User: The target is adenylate kinase from Halobacteriales, and the binder is a 73-residue minibinder.

Target sequence: MRVYAISGLSGAGKTTAKKHADRIGYETVSIGATVRRAYEERGRAESIGEFVLRVHEADGRAQFTREAVATLAERRSNRSKPSEGIVVEGVHSPASVQTVREAFGTVRVVWIHAPLTARLGRLEQREPECRPSDVLTRDLRELNSGLAELAAPLGHDYCLLNGGTRDEFEQRLGALFGTGA

Starting design: MKKVFVLGISDKTGKIIARKVYKVDEKELEDYDKLAKKLVKELIKEKGLDKKELNSVASYINGDLKKNVEKIE

The two are predicted to dock like this:
């Protein structure tokens, strides 16, 4: 069984990778979607960022990864057919990777790389209120919170480039997920 | 002062097929691109890799993220 943990900066292509894997028979979960769902259920009169910080302080930085993994494990127990494997999208630290590893065994860490200009263009369309300076601030916060260790060559098993066309990236995803390499 | 330089090379599927950690003088980092190109060539030769089979190269300096993916032409 193949288990992938997908990482990368905002706008790098993590969602595209998850959707691709889902289409070809992988069971997938998004940590980001798990955070948003948790916020809708358990948020107070606070921003989603404040909610995340509160959960991290109370339960640790891997809590949302544990929730995402638990959701996936529950769905797998209800599945009547084998899947191609598992994709956990949005891991942001070695602790998150370790949580995935503890739940599902050997994990292949995938770092998706895209140039800043490409990421800014994608985020502008997705988050029109988000300025380039906001993206850079987010990048630094994420890198300082553990993401830099996954970005480094010692921190991942695969590096996929997404600085070109969507079709080019989809072909790289097909090679990754289709071969199981 | 010595710094840690980490190099990774990937194949067409994105799999990291070679990694090497180097201790380099801080002076050599002043021309990062020259250092990276030199070390990439050496690692390709050391591992017997075919440049036509490569898709990307990543590097990392002393814990800071500078340039972790670069395409070899």
């Amino acid at each position: 069984m193949r288990v992938y943990a997908i990482s990368g900066l905002s706008g790098a292509g993590k969602t595209t990778a998850k959707k691709h894997a889902d289409r070809i028979g992988y069971e997938t979960v998004s940590i980001g979607a798990t955070v948003r769902r948790a916020y809708e259920e358990r948020g107070r009169a606070e921003s989603i960022g404040e909610f995340v910080l509160r959960v991290h302080e109370a339960d640790g930085r891997a809590q949302f990864t544990r929730e995402a993994v638990a959701t996936l494990a529950e769905r797998r127990s209800n599945r009547s057919k084998p899947s191609e494997g598992i994709v956990v999208e949005g891991v942001h630290s070695p602790a998150s990777v370790q949580t995935v590893r503890e739940a599902f065994g050997t994990v292949r860490v995938v770092w998706i790389h895209a140039p800043l200009t490409a990421r800014l263009g994608r985020l502008e369309q997705r988050e029109p209120e988000c300025r380039p300076s906001d993206v850079l601030t987010r990048d630094l916060r994420e890198l300082n919170s553990g993401l830099a260790e996954l970005a480094a060559p010692l921190g991942h098993d695969y590096c996929l480039l997404n600085g070109g066309t969507r079709d080019e990236f989809e072909q790289r995803l097909g090679a990754l997920f289709g071969t199981g390499a | 002062m010595k710094k840690v330089f980490v190099l990774g090379i990937s194949d067409k599927t994105g799999k990291i097929i070679a990694r090497k950690v180097y201790k380099v003088d801080e002076k050599e980092l002043e021309d990062y691109d020259k250092l990276a190109k030199k070390l990439v060539k050496e690692l390709i030769k050391e591992k017997g890799l075919d440049k036509k089979e490569l898709n990307s190269v990543a590097s990392y300096i002393n814990g800071d993220l500078k340039k972790n993916v670069e395409k070899i032409e």

How does the starting design sit on the target?

Reply: The model cannot place it with any certainty. All structures and effects on binding here are predictions, not measurements, and may be mistaken. Each design is compared with the parent, the best design so far. Edits are always in the binder, and residues numbered above 73 belong to the target.

User: What does G to I at position 14 do?

Reply: G14 lies in a loop and has no reliable contacts in this unplaced parent. The design ranks lower. It also lacks a settled pose, so contacts cannot explain the drop.

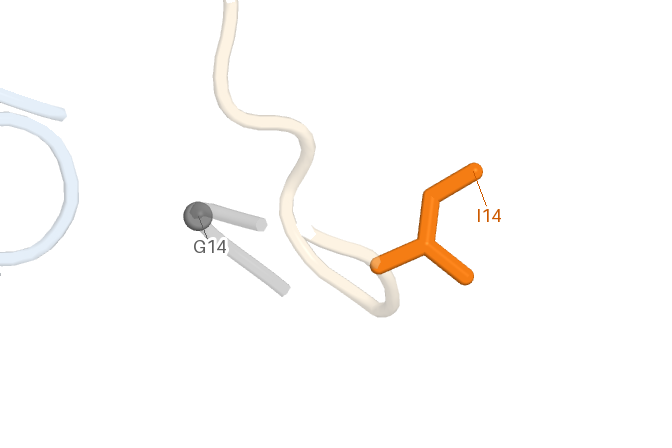
G to I at position 14, with the old residue gray and the new orange; target residues, blue in close-ups, are too distant to appear here. The close-ups each come from a single predicted structure, whose polar contacts are dashed; the discussion ignores those that don't recur across predictions.

User: And K to R at position 15?

Reply: K15 is the next loop residue, also without a known partner. This edit is predicted to impair binding. Arginine keeps the positive charge, but the binder remains unplaced and the cause is unclear.

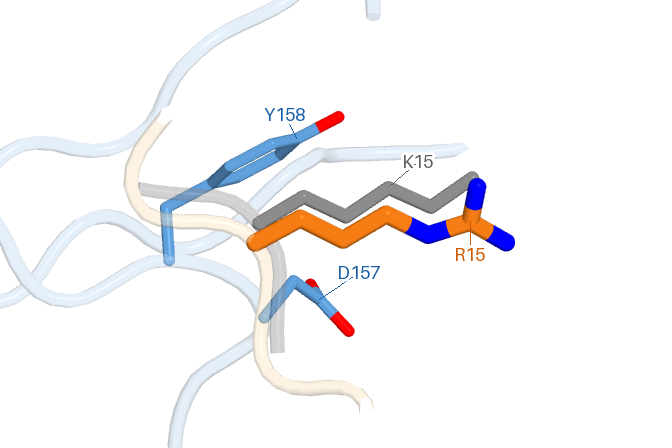
K to R at position 15, with target D157 and Y158.

User: What about N to K at position 62?

Reply: N62 sits in another loop, with no contacts to assign. The design is more likely to bind, by the model, and becomes the parent. The binder now takes a defined pose, yet K62 makes no lasting contact with the target. The benefit may be indirect, through loop shape or overall charge.

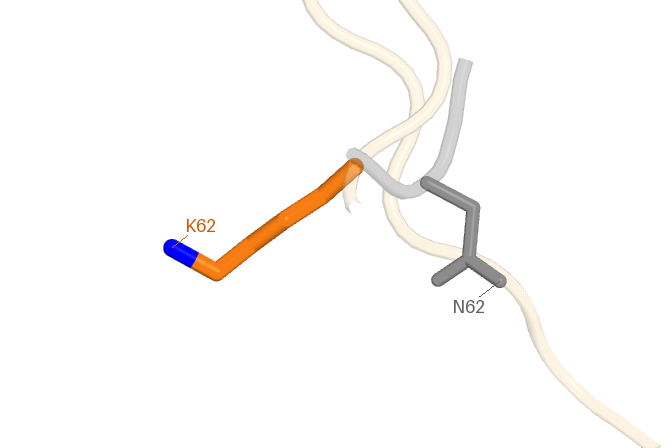
N to K at position 62, with no target residue near enough to draw.

User: On that parent, how does G to M at position 14 fare?

Reply: G14 now forms a backbone hydrogen bond with the backbone of target C159. With methionine, the design ranks far lower. The pose becomes uncertain again. Glycine allows backbone angles that other residues resist, which may help this loop meet the target's strand.

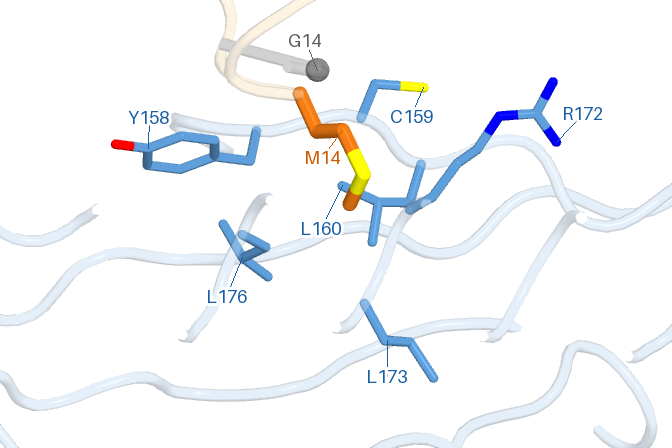
G to M at position 14, overlaid on the parent's pose near target Y158, C159, L160 and R172.

User: What happens with R to Q at position 19?

Reply: R19, on the second strand, hydrogen-bonds to the backbone of P153 and H156, rests against L154 and forms a salt bridge with D157. The edit is predicted to impair binding severely. No dependable pose remains. Glutamine is shorter and neutral, so it probably cannot span the same network.

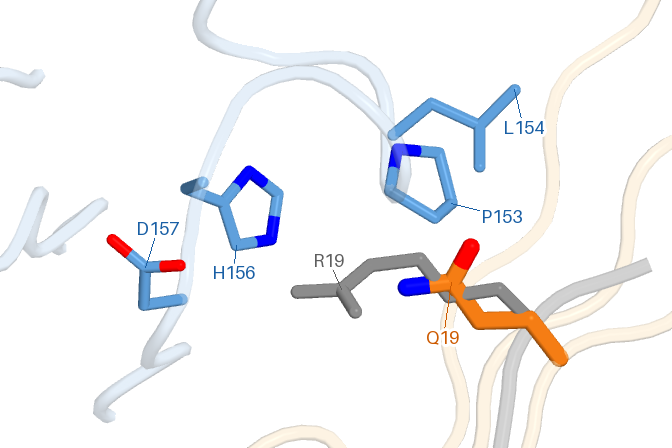
R to Q at position 19, with target P153, L154, H156 and D157.

User: How about G to I at position 8, S to I at position 59 and K to Y at position 71 together?

Reply: G8 on the first strand and S59 on the third both graze P153. K71, on the fourth, lies against L161 and near the similarly charged R172. This design is far less likely to bind, by the model. It has no settled placement. Added bulk near P153 could be responsible, but the edits cannot be separated here.

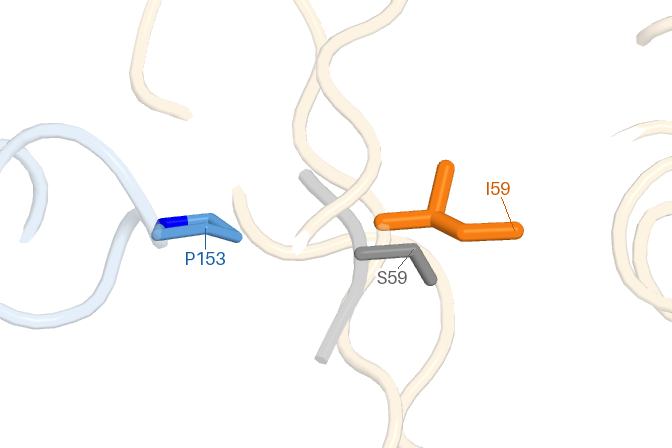
S to I at position 59, overlaid on the parent's pose beside target P153.

User: What of L to I at position 7, E to K at position 30 and N to D at position 55?

Reply: L7 on the first strand brushes P153, E30 in the first helix has no regular partner, and N55 on the third strand just reaches L161. The modelled interface improves greatly, and all three edits pass into the new parent.

D55 lies against R172 and forms a salt bridge with it, while I7 and K30 make no consistent contact. Elsewhere, binder I16 gains packing with C159, and Y60 with P153. Binder V6 leaves L154, L65 leaves L140, and R19 loses its salt bridge to D157. Pairing an acid with R172 is a plausible source of the gain, though no design isolates it.

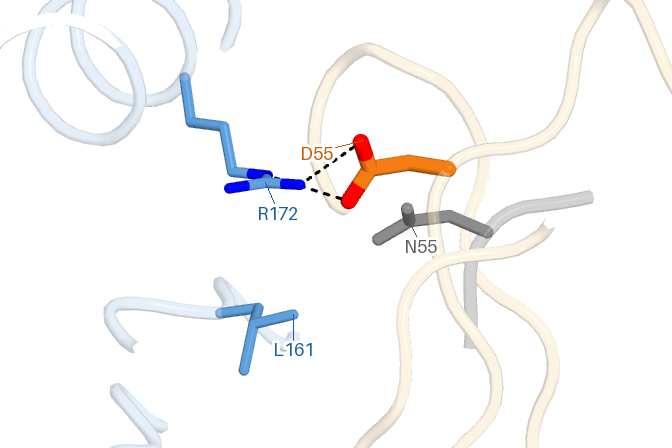
N to D at position 55, with target L161 and R172.

User: What does K to Y at position 71 do alone?

Reply: In this parent, K71 still holds its positive charge close to R172. The design ranks far lower. Although tyrosine removes an apparent repulsion, the model can no longer place the binder reliably. A rigid aromatic ring may fit this spot poorly, which would also agree with the earlier design containing it.

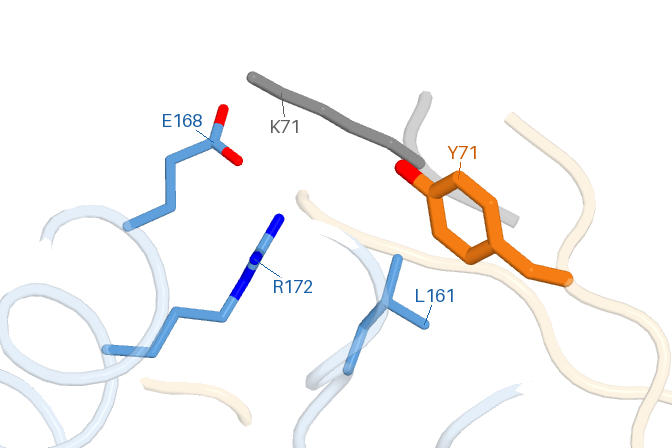
K to Y at position 71, overlaid on the parent's pose near target L161, E168 and R172.

User: And K to E at position 12, K to L at position 15 and V to Y at position 69?

Reply: Loop residue K12 skims A175, and K15 leans on Y158. V69, on the fourth strand, nestles against H113, C159 and L161. The modelled interface deteriorates sharply.

All three new residues keep those partners, and Y69 adds W111. Binder V6, S56 and L65 pick up L154, L161 and L140, respectively. However, I16 loses C159, and K67 loses both its packing with W111 and its hydrogen bond to H156. The larger tyrosine may displace K67, though the loop edits could also contribute.

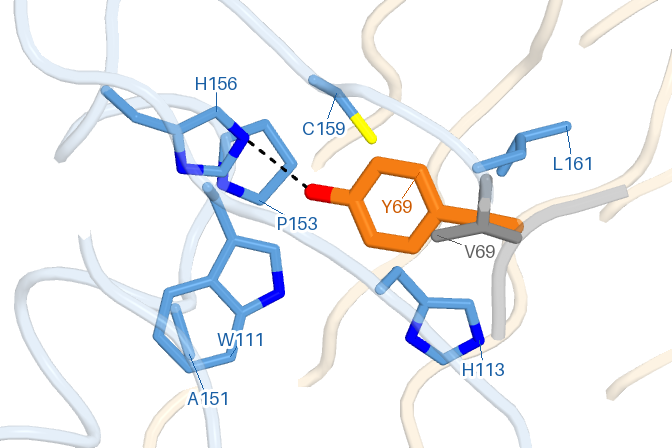
V to Y at position 69, with target residues including W111, H113, C159 and L161.

User: What comes of G to Y at position 14, D to Q at position 55 and L to Y at position 65?

Reply: G14 has its backbone bond to C159, D55 pairs with R172, and L65 on the fourth strand touches L143. The design is less likely to bind, by the model.

Y14 keeps the backbone bond and reaches L160 and R172. Y65 keeps L143, adds A148 and N144, and hydrogen-bonds to the latter. Binder Y60 gains A151, but I16 loses C159 and Q55 has no stable partner. The lost salt bridge may outweigh the added packing, though the combination leaves that open.

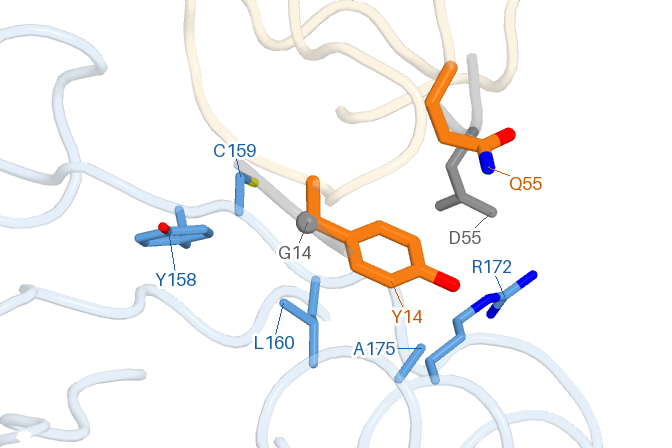
G to Y at position 14 and D to Q at position 55, with target residues including C159, L160 and R172.

User: How does K to R at position 67 fare?

Reply: K67, on the fourth strand, lies against W111 and A151 and hydrogen-bonds to H156 and the backbone of A151. The edit is predicted to impair binding strongly. R67 retains only the packing with A151. The charge is unchanged, so arginine's broader tip probably fits this site badly.

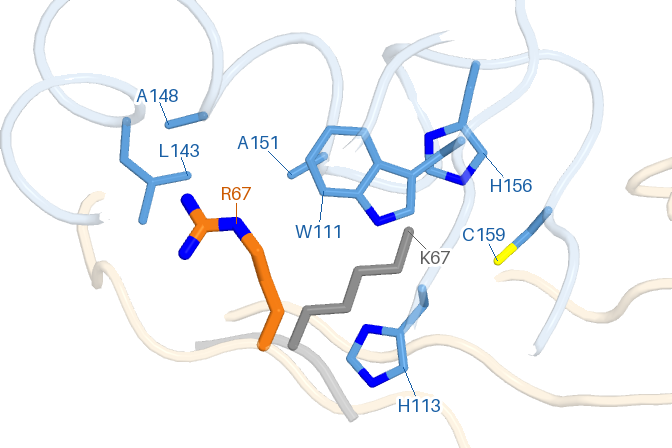
K to R at position 67, with target residues including W111, A151 and H156.

User: And K to I at position 67?

Reply: The starting point is the same lysine, touching W111, A151 and H156. This design ranks higher and becomes the parent. I67 packs against L143 and A151. Binder V6 and V21 both gain contact with L154, while I16 loses C159 and Y60 loses P153. A compact hydrophobic side chain seems to suit this spot, perhaps because it avoids the cost of partly burying a charge.

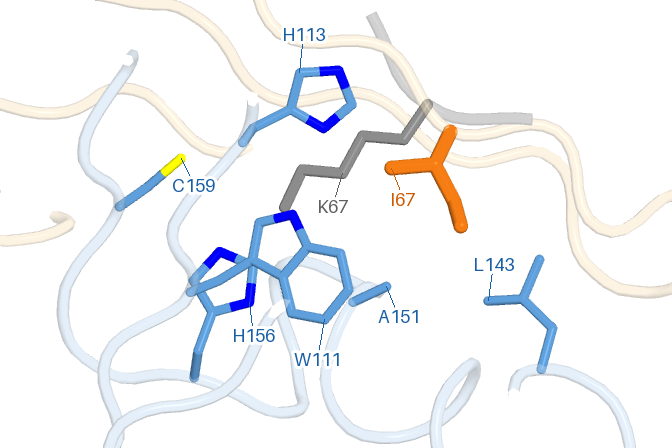
K to I at position 67, with target residues including W111, L143 and A151.

User: What about D to G at position 55, E to K at position 70 and K to E at position 71?

Reply: D55 forms the salt bridge with R172, E70 on the fourth strand lightly touches L161, and K71 sits near R172. By the model, this design is much less likely to bind.

E71 makes its own salt bridge with R172 and rests on L161, while G55 and K70 have no persistent contacts. An acid at 71 thus does not rescue this combination. The location of the bridge may matter, or glycine may loosen the third strand, and the charge reversal at 70 cannot be excluded.

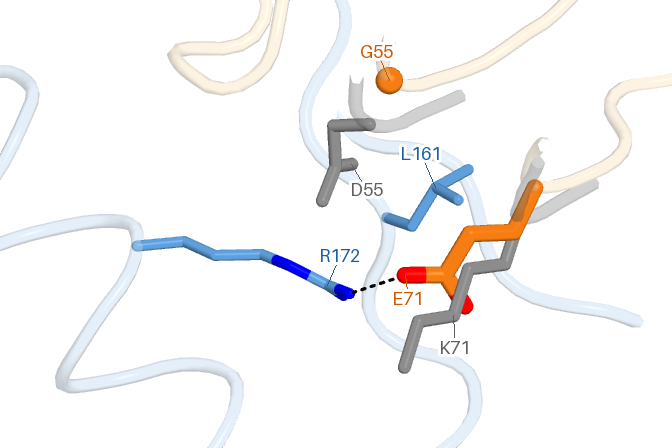
K to E at position 71 and D to G at position 55, with target L161 and R172.

User: What does Y to T at position 60 do?

Reply: Y60, on the third strand, covers A148 and A152. The modelled interface deteriorates markedly. T60 has no lasting hold on the target, although binder V57 now meets P153, S59 meets A152 and I67 meets H113. Threonine is probably too short to cover the surface those small alanines leave open, and the new contacts do not compensate.

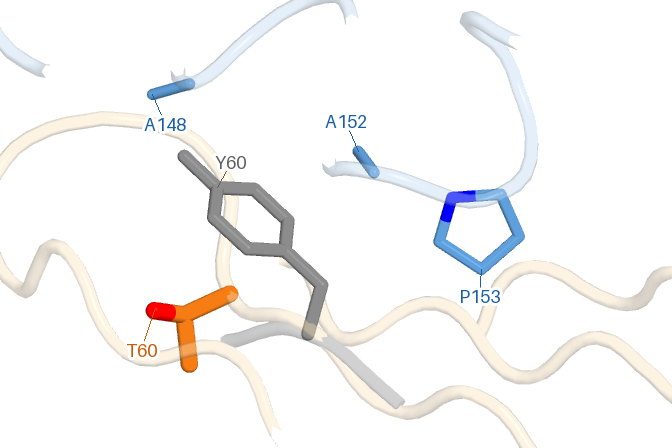
Y to T at position 60, with target A148, A152 and P153.

User: And S to W at position 59?

Reply: S59 makes only glancing contact with P153. The design ranks far lower. Its pose is no longer well defined. There may be little room here, a reading consistent with the earlier design that carried isoleucine at this position.

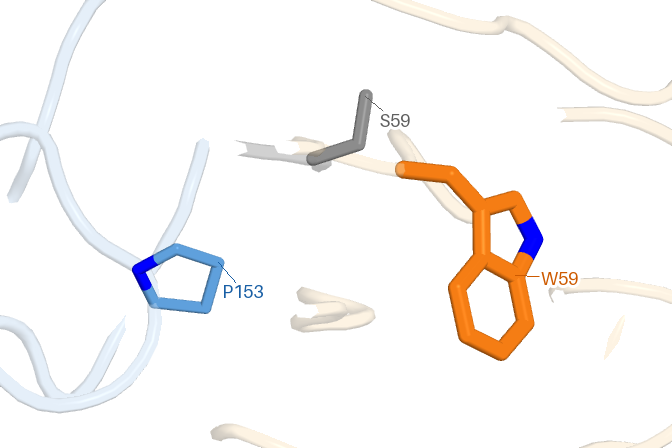
S to W at position 59, overlaid on the parent's pose beside target P153.

User: Which design is best overall?

Reply: It is the current parent, which carries L to I at position 7, E to K at position 30, N to D at position 55, N to K at position 62 and K to I at position 67. It ranks far higher than the start, and its interface is predicted with confidence.

Final design: MKKVFVIGISDKTGKIIARKVYKVDEKELKDYDKLAKKLVKELIKEKGLDKKELDSVASYIKGDLKINVEKIE

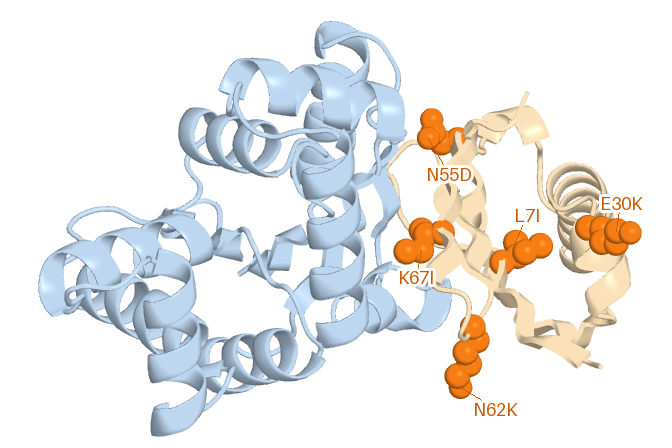
The final complex, with the target pale blue, the binder pale orange and side chains that differ from the start as orange spheres.

User: What does this target want from a binder?

Reply: The predictions favor backbone pairing beside a closely fitted hydrophobic surface. Binder G14 and I16 bond to the backbone of target C159 and D157, with K15 against Y158. The long R19 side chain reaches the backbone of P153 and H156. An acid at 55 facing R172 also appears favored, though that evidence comes only from combined edits.

Compact hydrophobic residues supply most of the modelled packing: V6 and V21 on L154, L65 on L143, I67 on L143 and A151, and V69 on H113, C159 and L161. Position 60 favors tyrosine's broad ring over A148 and A152, and lysine is preferred to asparagine at 62 despite having no steady partner.

The predictions argue against replacing glycine at 14 with large residues, shortening R19 or Y60, adding bulk at 59, and placing arginine at 67 or tyrosine at 71. Designs that add aromatic contacts while giving up existing ones also rank lower, so the model appears to favor fit over side-chain size.